Scientist: The target is an anti-sigma factor NepR domain-containing protein from Deinococcus, possibly just one domain of it: MFWRARRTPAPPAGDADLSAAPREAPSALEQQVLARLGGDGARLERLLDLVRQQHPDLPREGLLAQLQAQMNENAG

The starting design is a 72-residue minibinder: PSALERVRRMSPREITRTLRRKIRSGLVGVVAYIVRNSGRREVVTALRRLVRTMRMSRSKRRFLENTLRSVA

Modelled complex:
């Protein structure tokens, strides 16, 4: 399971978290946005889901770019 | 079809119109993504012209200027 996944109480089952398909490494943009959120990955995913509702045709990198732009607008 | 696939099939006029509409709607992050990933020179050219000619807030202009610098 993903790092956000909760720890299993016992090792074992065959779907432990080596079983996940390889994830794409976080892009520099994802790292930048996550850092601005204090490393709060759960909050990042919630904010990306909100952007996805308005832009379902964008992959994650596009959603991150729009989230970054919104964060920049709000800070200024 | 994806946003990039649609943009890759647009005429230059359609590109300009689409980017302008998105900038006016506050979607400058979507524009940045498209410009960085479309692979089409015409998309960069259209954004450069729009940044020069459109009214926009200072923060939006700076964001789009940074985008243009990243694809130079």
């Amino acid at each position: 399971m993903f790092w956000r996944a909760r720890r299993t109480p016992a090792p074992p089952a065959g779907d432990a978290d080596l079983s996940a398909a390889p994830r794409e490494a976080p892009s520099a943009l994802e790292q930048q946005v996550l850092a601005r959120l204090g490393g709060d990955g759960a909050r990042l995913e919630r904010l990306l889901d909100l952007v996805r509702q308005q832009h379902p045709d964008l992959p994650r990198e596009g959603l991150l770019a729009q989230l970054q732009a919104q964060m920049n607008e709000n800070a200024g | 079809p994806s946003a990039l696939e649609r943009v890759r099939r647009m005429s230059p006029r359609e590109i300009t119109r689409t980017l302008r509409r998105k900038i006016r709607s506050g979607l400058v992050g979507v524009v940045a993504y498209i410009v960085r990933n479309s692979g089409r020179r015409e998309v960069v050219t259209a954004l450069r012209r729009l940044v020069r000619t459109m009214r926009m807030s200072r923060s939006k202009r700076r964001f789009l200027e940074n985008t243009l610098r990243s694809v130079a």

Where do they meet?

Colleague: Along a target loop containing His55, Asp57, Leu58 and Pro59, and the helical stretch from Glu61 to Glu73. The binder's third helix lies against both, its fifth helix meets target Gln68, Ala69 and Glu73, and its Arg6 forms a salt bridge with target Asp57. All structures and binding effects here are model predictions, not experimental findings.

Scientist: Tell me plainly whether Gly29Glu in the binder helps or harms binding.

Colleague: It harms predicted binding severely. Gly29, in the third helix, makes a backbone hydrogen bond to target Gln66, and the mutant has no reliable bound arrangement. Glycine probably permits a close approach that leaves no room for a long, charged side chain.

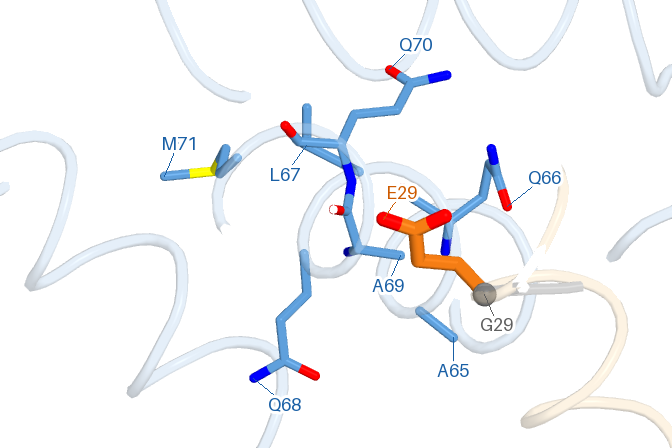
Gly29Glu laid onto the earlier design's pose, with the old residue gray, the new one orange and target residues, including Ala65, Gln66 and Ala69, blue. In every panel, a dashed line is a polar contact in that particular model; the discussion ignores those that don't recur across predictions.

Scientist: Is binding diminished in the Val28Tyr mutant?

Colleague: Yes, greatly, according to the prediction. Val28, also in the third helix, only grazes target Gln66 and Ala69. With tyrosine the binder cannot be placed with confidence, perhaps because the large ring does not fit beside the target helix.

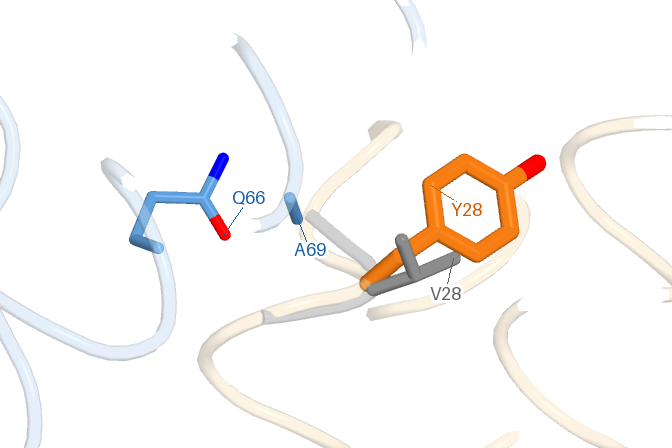
Val28Tyr with target Gln66 and Ala69.

Scientist: State whether Lys60Arg is favourable or unfavourable for binding.

Colleague: Favourable, as modelled. Lys60, in the fifth helix, scarcely reaches target Glu73, whereas arginine forms a salt bridge with it. The charge is unchanged, so the reach and shape of the guanidinium group probably matter. Binder Gly26 loses its backbone hydrogen bond to target Gln66, but the mutant still becomes the working design.

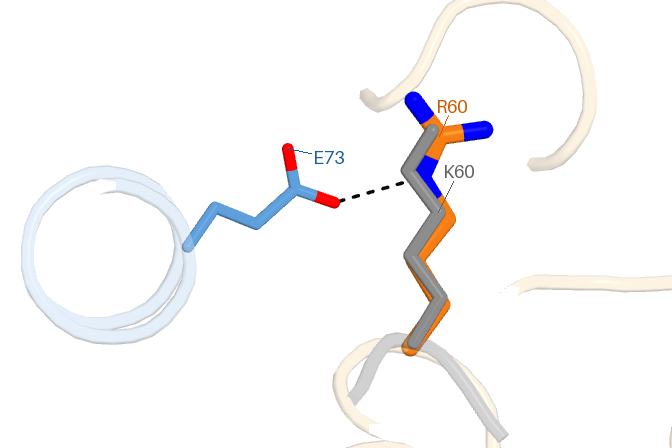
Lys60Arg with target Glu73.

Scientist: Does Val30Pro help or harm that working design?

Colleague: It is predicted to harm binding badly. Val30 rests against target His55 and Gln66 and hydrogen-bonds to Gln66 through its backbone. Proline leaves no convincing complex. It lacks a backbone amide hydrogen, so it may remove that bond or distort the third helix.

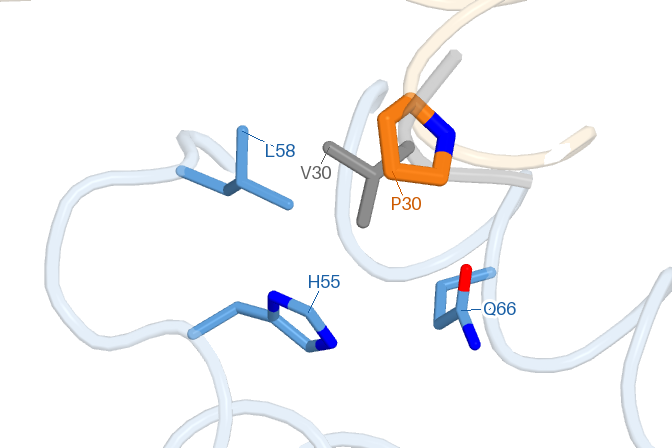
Val30Pro with target His55, Leu58 and Gln66.

Scientist: Does Arg60Pro diminish binding?

Colleague: Yes, predicted binding is diminished. The salt bridge to target Glu73 gives way to a glancing contact. Proline has neither the charge nor the length to pair with that carboxylate, and it may also strain the fifth helix.

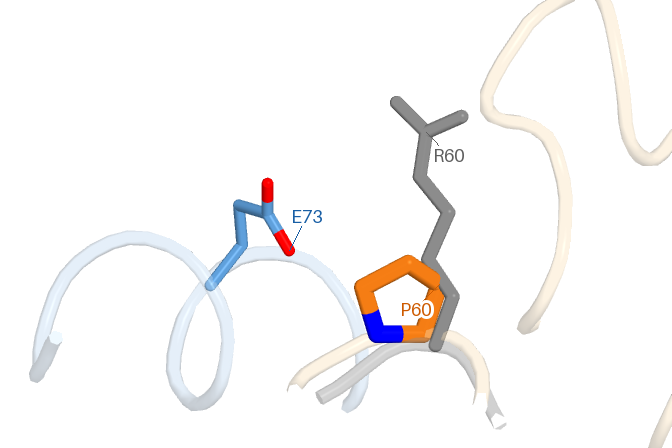
Arg60Pro with target Glu73.

Scientist: Is Tyr33Met favourable or unfavourable?

Colleague: Strongly unfavourable in the prediction. Tyr33, in the third helix, lies across target Leu58, Pro59, Glu61 and Gly62, where loop turns into helix. With methionine the binder's placement becomes uncertain. A flexible hydrophobic chain seems a poor replacement for a broad, flat ring.

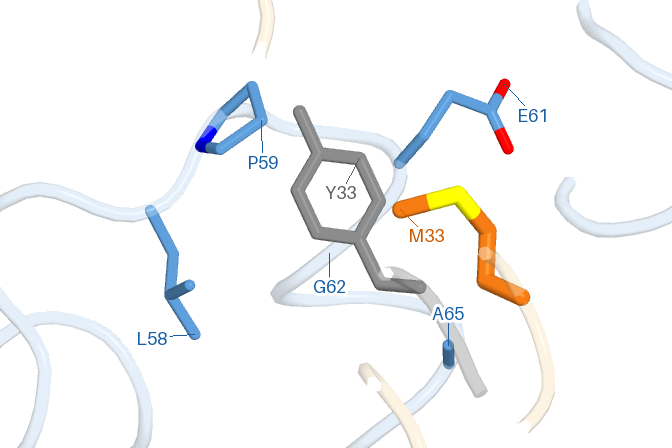
Tyr33Met with target Leu58, Pro59, Glu61, Gly62 and Ala65.

Scientist: Tell me whether Arg60Phe helps or harms.

Colleague: It harms computed binding greatly, and no dependable complex emerges. Phenylalanine cannot reproduce arginine's salt bridge with target Glu73, and a bulky nonpolar ring is probably an awkward neighbour for that charged group.

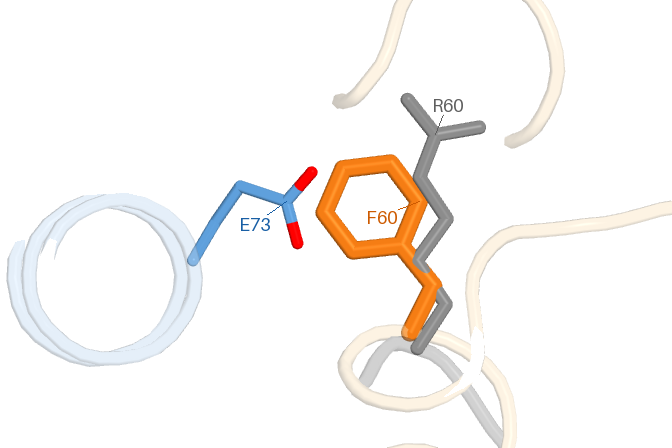
Arg60Phe with target Glu73.

Scientist: Is binding weakened in the Tyr33Lys mutant?

Colleague: Yes, it is expected to be much weaker. The ring that covers target Leu58 through Gly62 is gone, and the binder finds no well-defined position. One might hope lysine would pair with target Asp57 or Glu61, but any such attraction apparently cannot replace the packing.

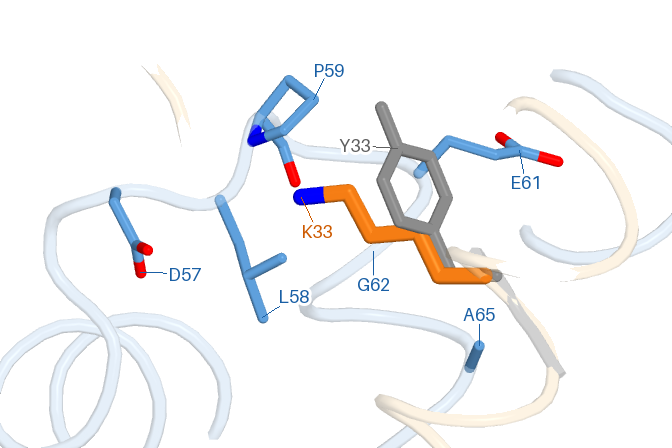
Tyr33Lys laid onto the earlier design's pose, with target Asp57, Leu58, Pro59, Glu61, Gly62 and Ala65.

Scientist: Would you call Val28Phe favourable or unfavourable?

Colleague: Very unfavourable, as computed. Valine's light contact with target Gln66 and Ala69 is exchanged for an uncertain binding mode. Phenylalanine fares like tyrosine here, which suggests that the trouble lies in their shared six-membered ring rather than in tyrosine's hydroxyl.

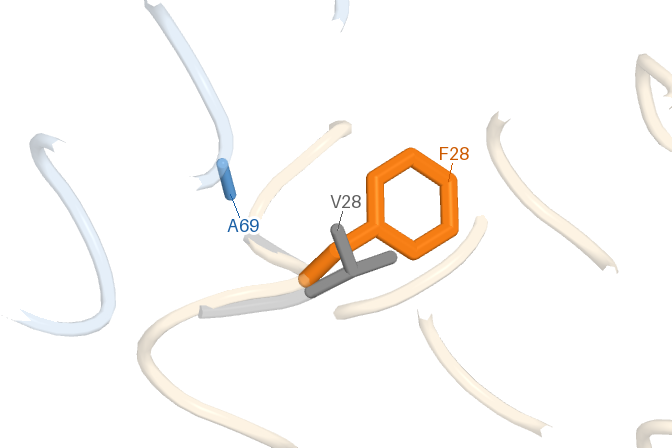
Val28Phe with target Ala69.

Scientist: Does Ala3Asn help or harm binding?

Colleague: Neither, really; the prediction is about the same. In the first helix, either residue just brushes target Asp57 and Leu58. Elsewhere, binder Gly26 regains its backbone bond to target Gln66 and binder Asn37 hydrogen-bonds to target Glu61, while binder Val30 loses its packing against target His55. These shifts bring no clear advantage, so the working design keeps Ala3.

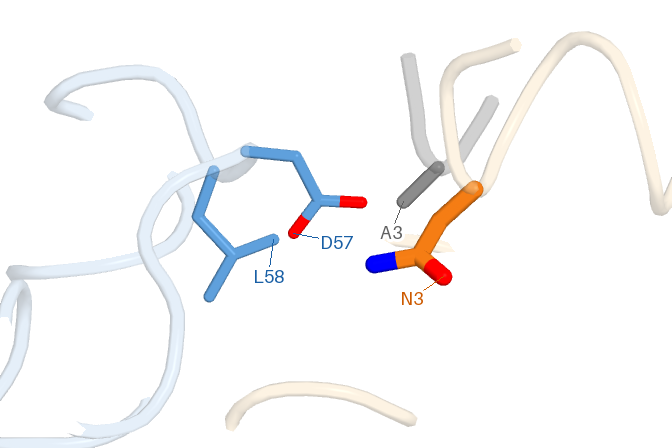
Ala3Asn with target Asp57 and Leu58.

Scientist: Is binding diminished with Tyr33Asn?

Colleague: Yes, predicted binding falls sharply, with no trustworthy placement on the target. Asparagine is short and polar, and probably cannot span the surface that tyrosine covers on target Leu58, Pro59, Glu61 and Gly62.

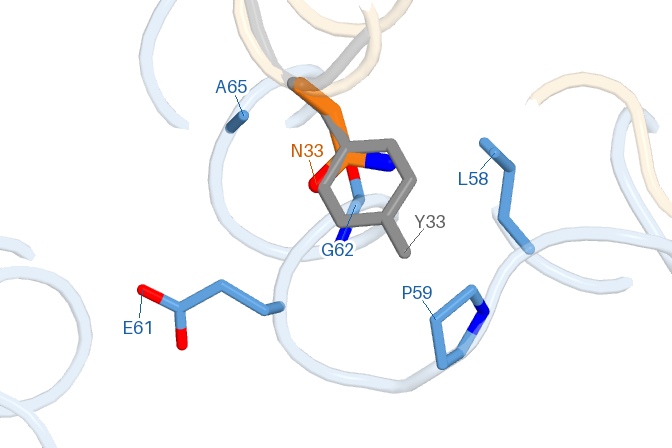
Tyr33Asn laid onto the earlier design's pose, with target Leu58, Pro59, Glu61, Gly62 and Ala65.

Scientist: State whether Ser59Gly is favourable or unfavourable.

Colleague: Markedly unfavourable in the model, which no longer settles on a complex. Ser59 hydrogen-bonds to target Glu73 in the starting design but hardly meets it in the working design, so the contacts do not explain so large a loss. Glycine's flexibility might destabilise the fifth helix, where it sits.

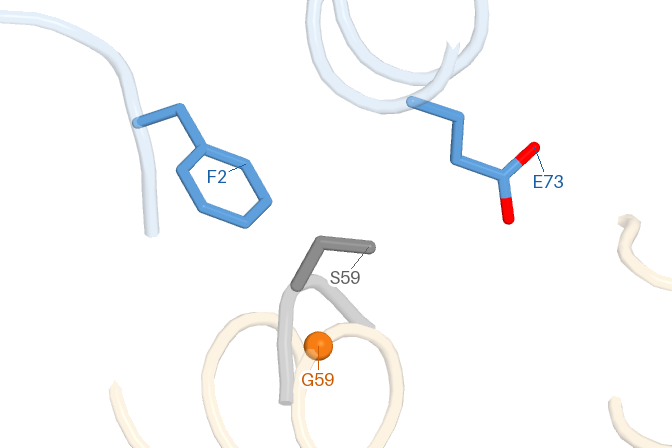
Ser59Gly with target Phe2 and Glu73.

Scientist: Plainly, does Val28His help or harm?

Colleague: It helps predicted binding. Where valine only skims the target, histidine packs against target Ala69 and Glu73 and hydrogen-bonds to Glu73. Binder Gly26 also recovers its backbone bond to target Gln66. Histidine's ring is smaller than those of phenylalanine and tyrosine and contains polar nitrogens, which may let it fit and bond where they cannot. It joins Arg60 in the working design.

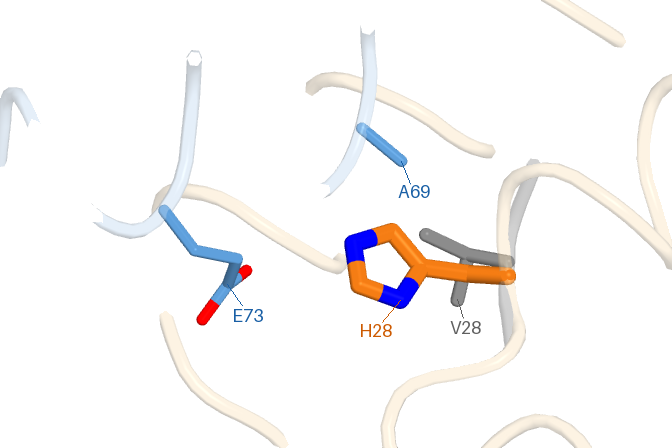
Val28His with target Ala69 and Glu73.

Scientist: Does the Gly26Ile mutant show diminished binding?

Colleague: Yes, the predicted loss is large. Gly26 sits in the loop before the third helix, its backbone bonded to target Gln66, and with isoleucine the docking becomes unreliable. Glycine can adopt backbone angles that other residues resist, and this loop may need them.

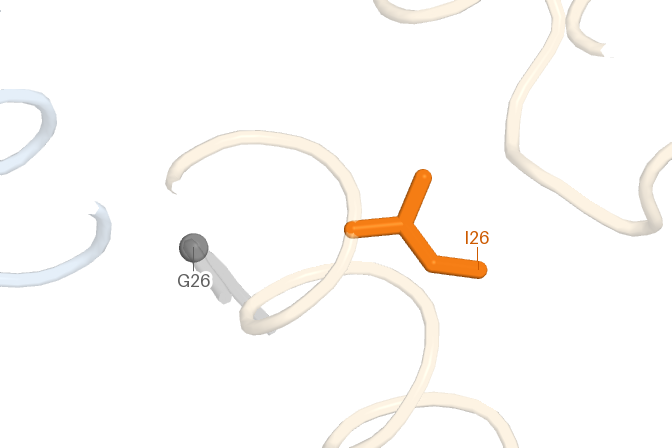
Gly26Ile, with no target residue near enough to be drawn.

Scientist: Is Leu27Asn favourable or unfavourable for binding?

Colleague: Favourable, by prediction. Leu27, early in the third helix, packs against target His55. Asparagine keeps that packing and adds hydrogen bonds to target His55 and Gln66, while Ser57, in a binder loop, gains one to target Glu73. An amide can both donate and accept hydrogen bonds, which likely suits these polar partners better than leucine does. The substitution is carried forward.

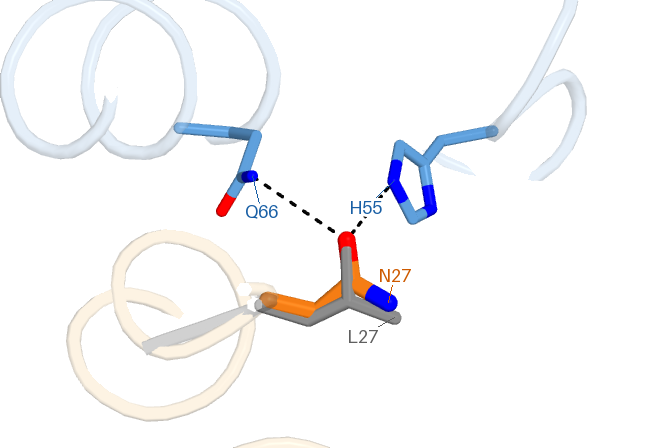
Leu27Asn with target His55 and Gln66.

Scientist: Is binding reduced by Gly26Leu?

Colleague: Yes, modelled binding is far poorer. Glycine's backbone bonds to target Gln66, whereas the mutant has no clear bound position. Leucine lacks isoleucine's branch next to the backbone yet also fares badly, so losing glycine's flexibility or small size is the likelier cause.

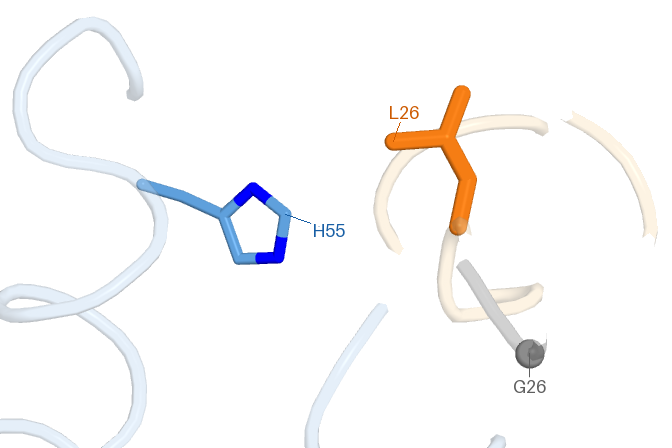
Gly26Leu laid onto the earlier design's pose, with target His55.

Scientist: Which design comes out best overall?

Colleague: The one carrying Leu27Asn, Val28His and Lys60Arg: PSALERVRRMSPREITRTLRRKIRSGNHGVVAYIVRNSGRREVVTALRRLVRTMRMSRSRRRFLENTLRSVA

It is predicted to bind far better than the starting design, and its interface is modelled with confidence.

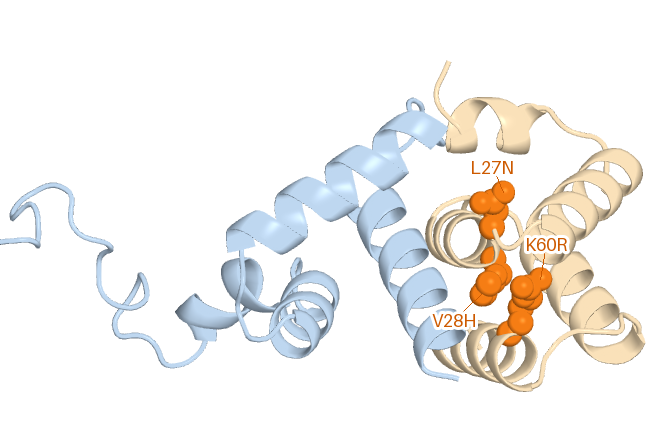
The whole final complex, with the target pale blue, the binder pale orange, and the side chains from Leu27Asn, Val28His and Lys60Arg as orange spheres.

Scientist: So what does this target want from a binder?

Colleague: The predictions favour a close backbone approach to target Gln66 through binder Gly26, Gly29 and Val30, with well-matched polar side chains nearby. That means a small amide at binder position 27 for target His55 and Gln66, a compact, hydrogen-bonding ring at 28 for target Ala69 and Glu73, and arginine at 60 for a salt bridge to Glu73. At binder position 33 they favour tyrosine's broad ring over the target's loop-to-helix junction. Binder Arg6 against target Asp57, and binder Phe63 against target Gln68 and Ala69, also belong to the interface, though no mutant tests them.

On the binder, the predictions argue against bulk in place of either glycine, proline at 30 or 60, and glycine at 59. They also disfavour phenylalanine or tyrosine at 28, giving up the positive charge at 60, and trading the ring at 33 for a flexible or short side chain.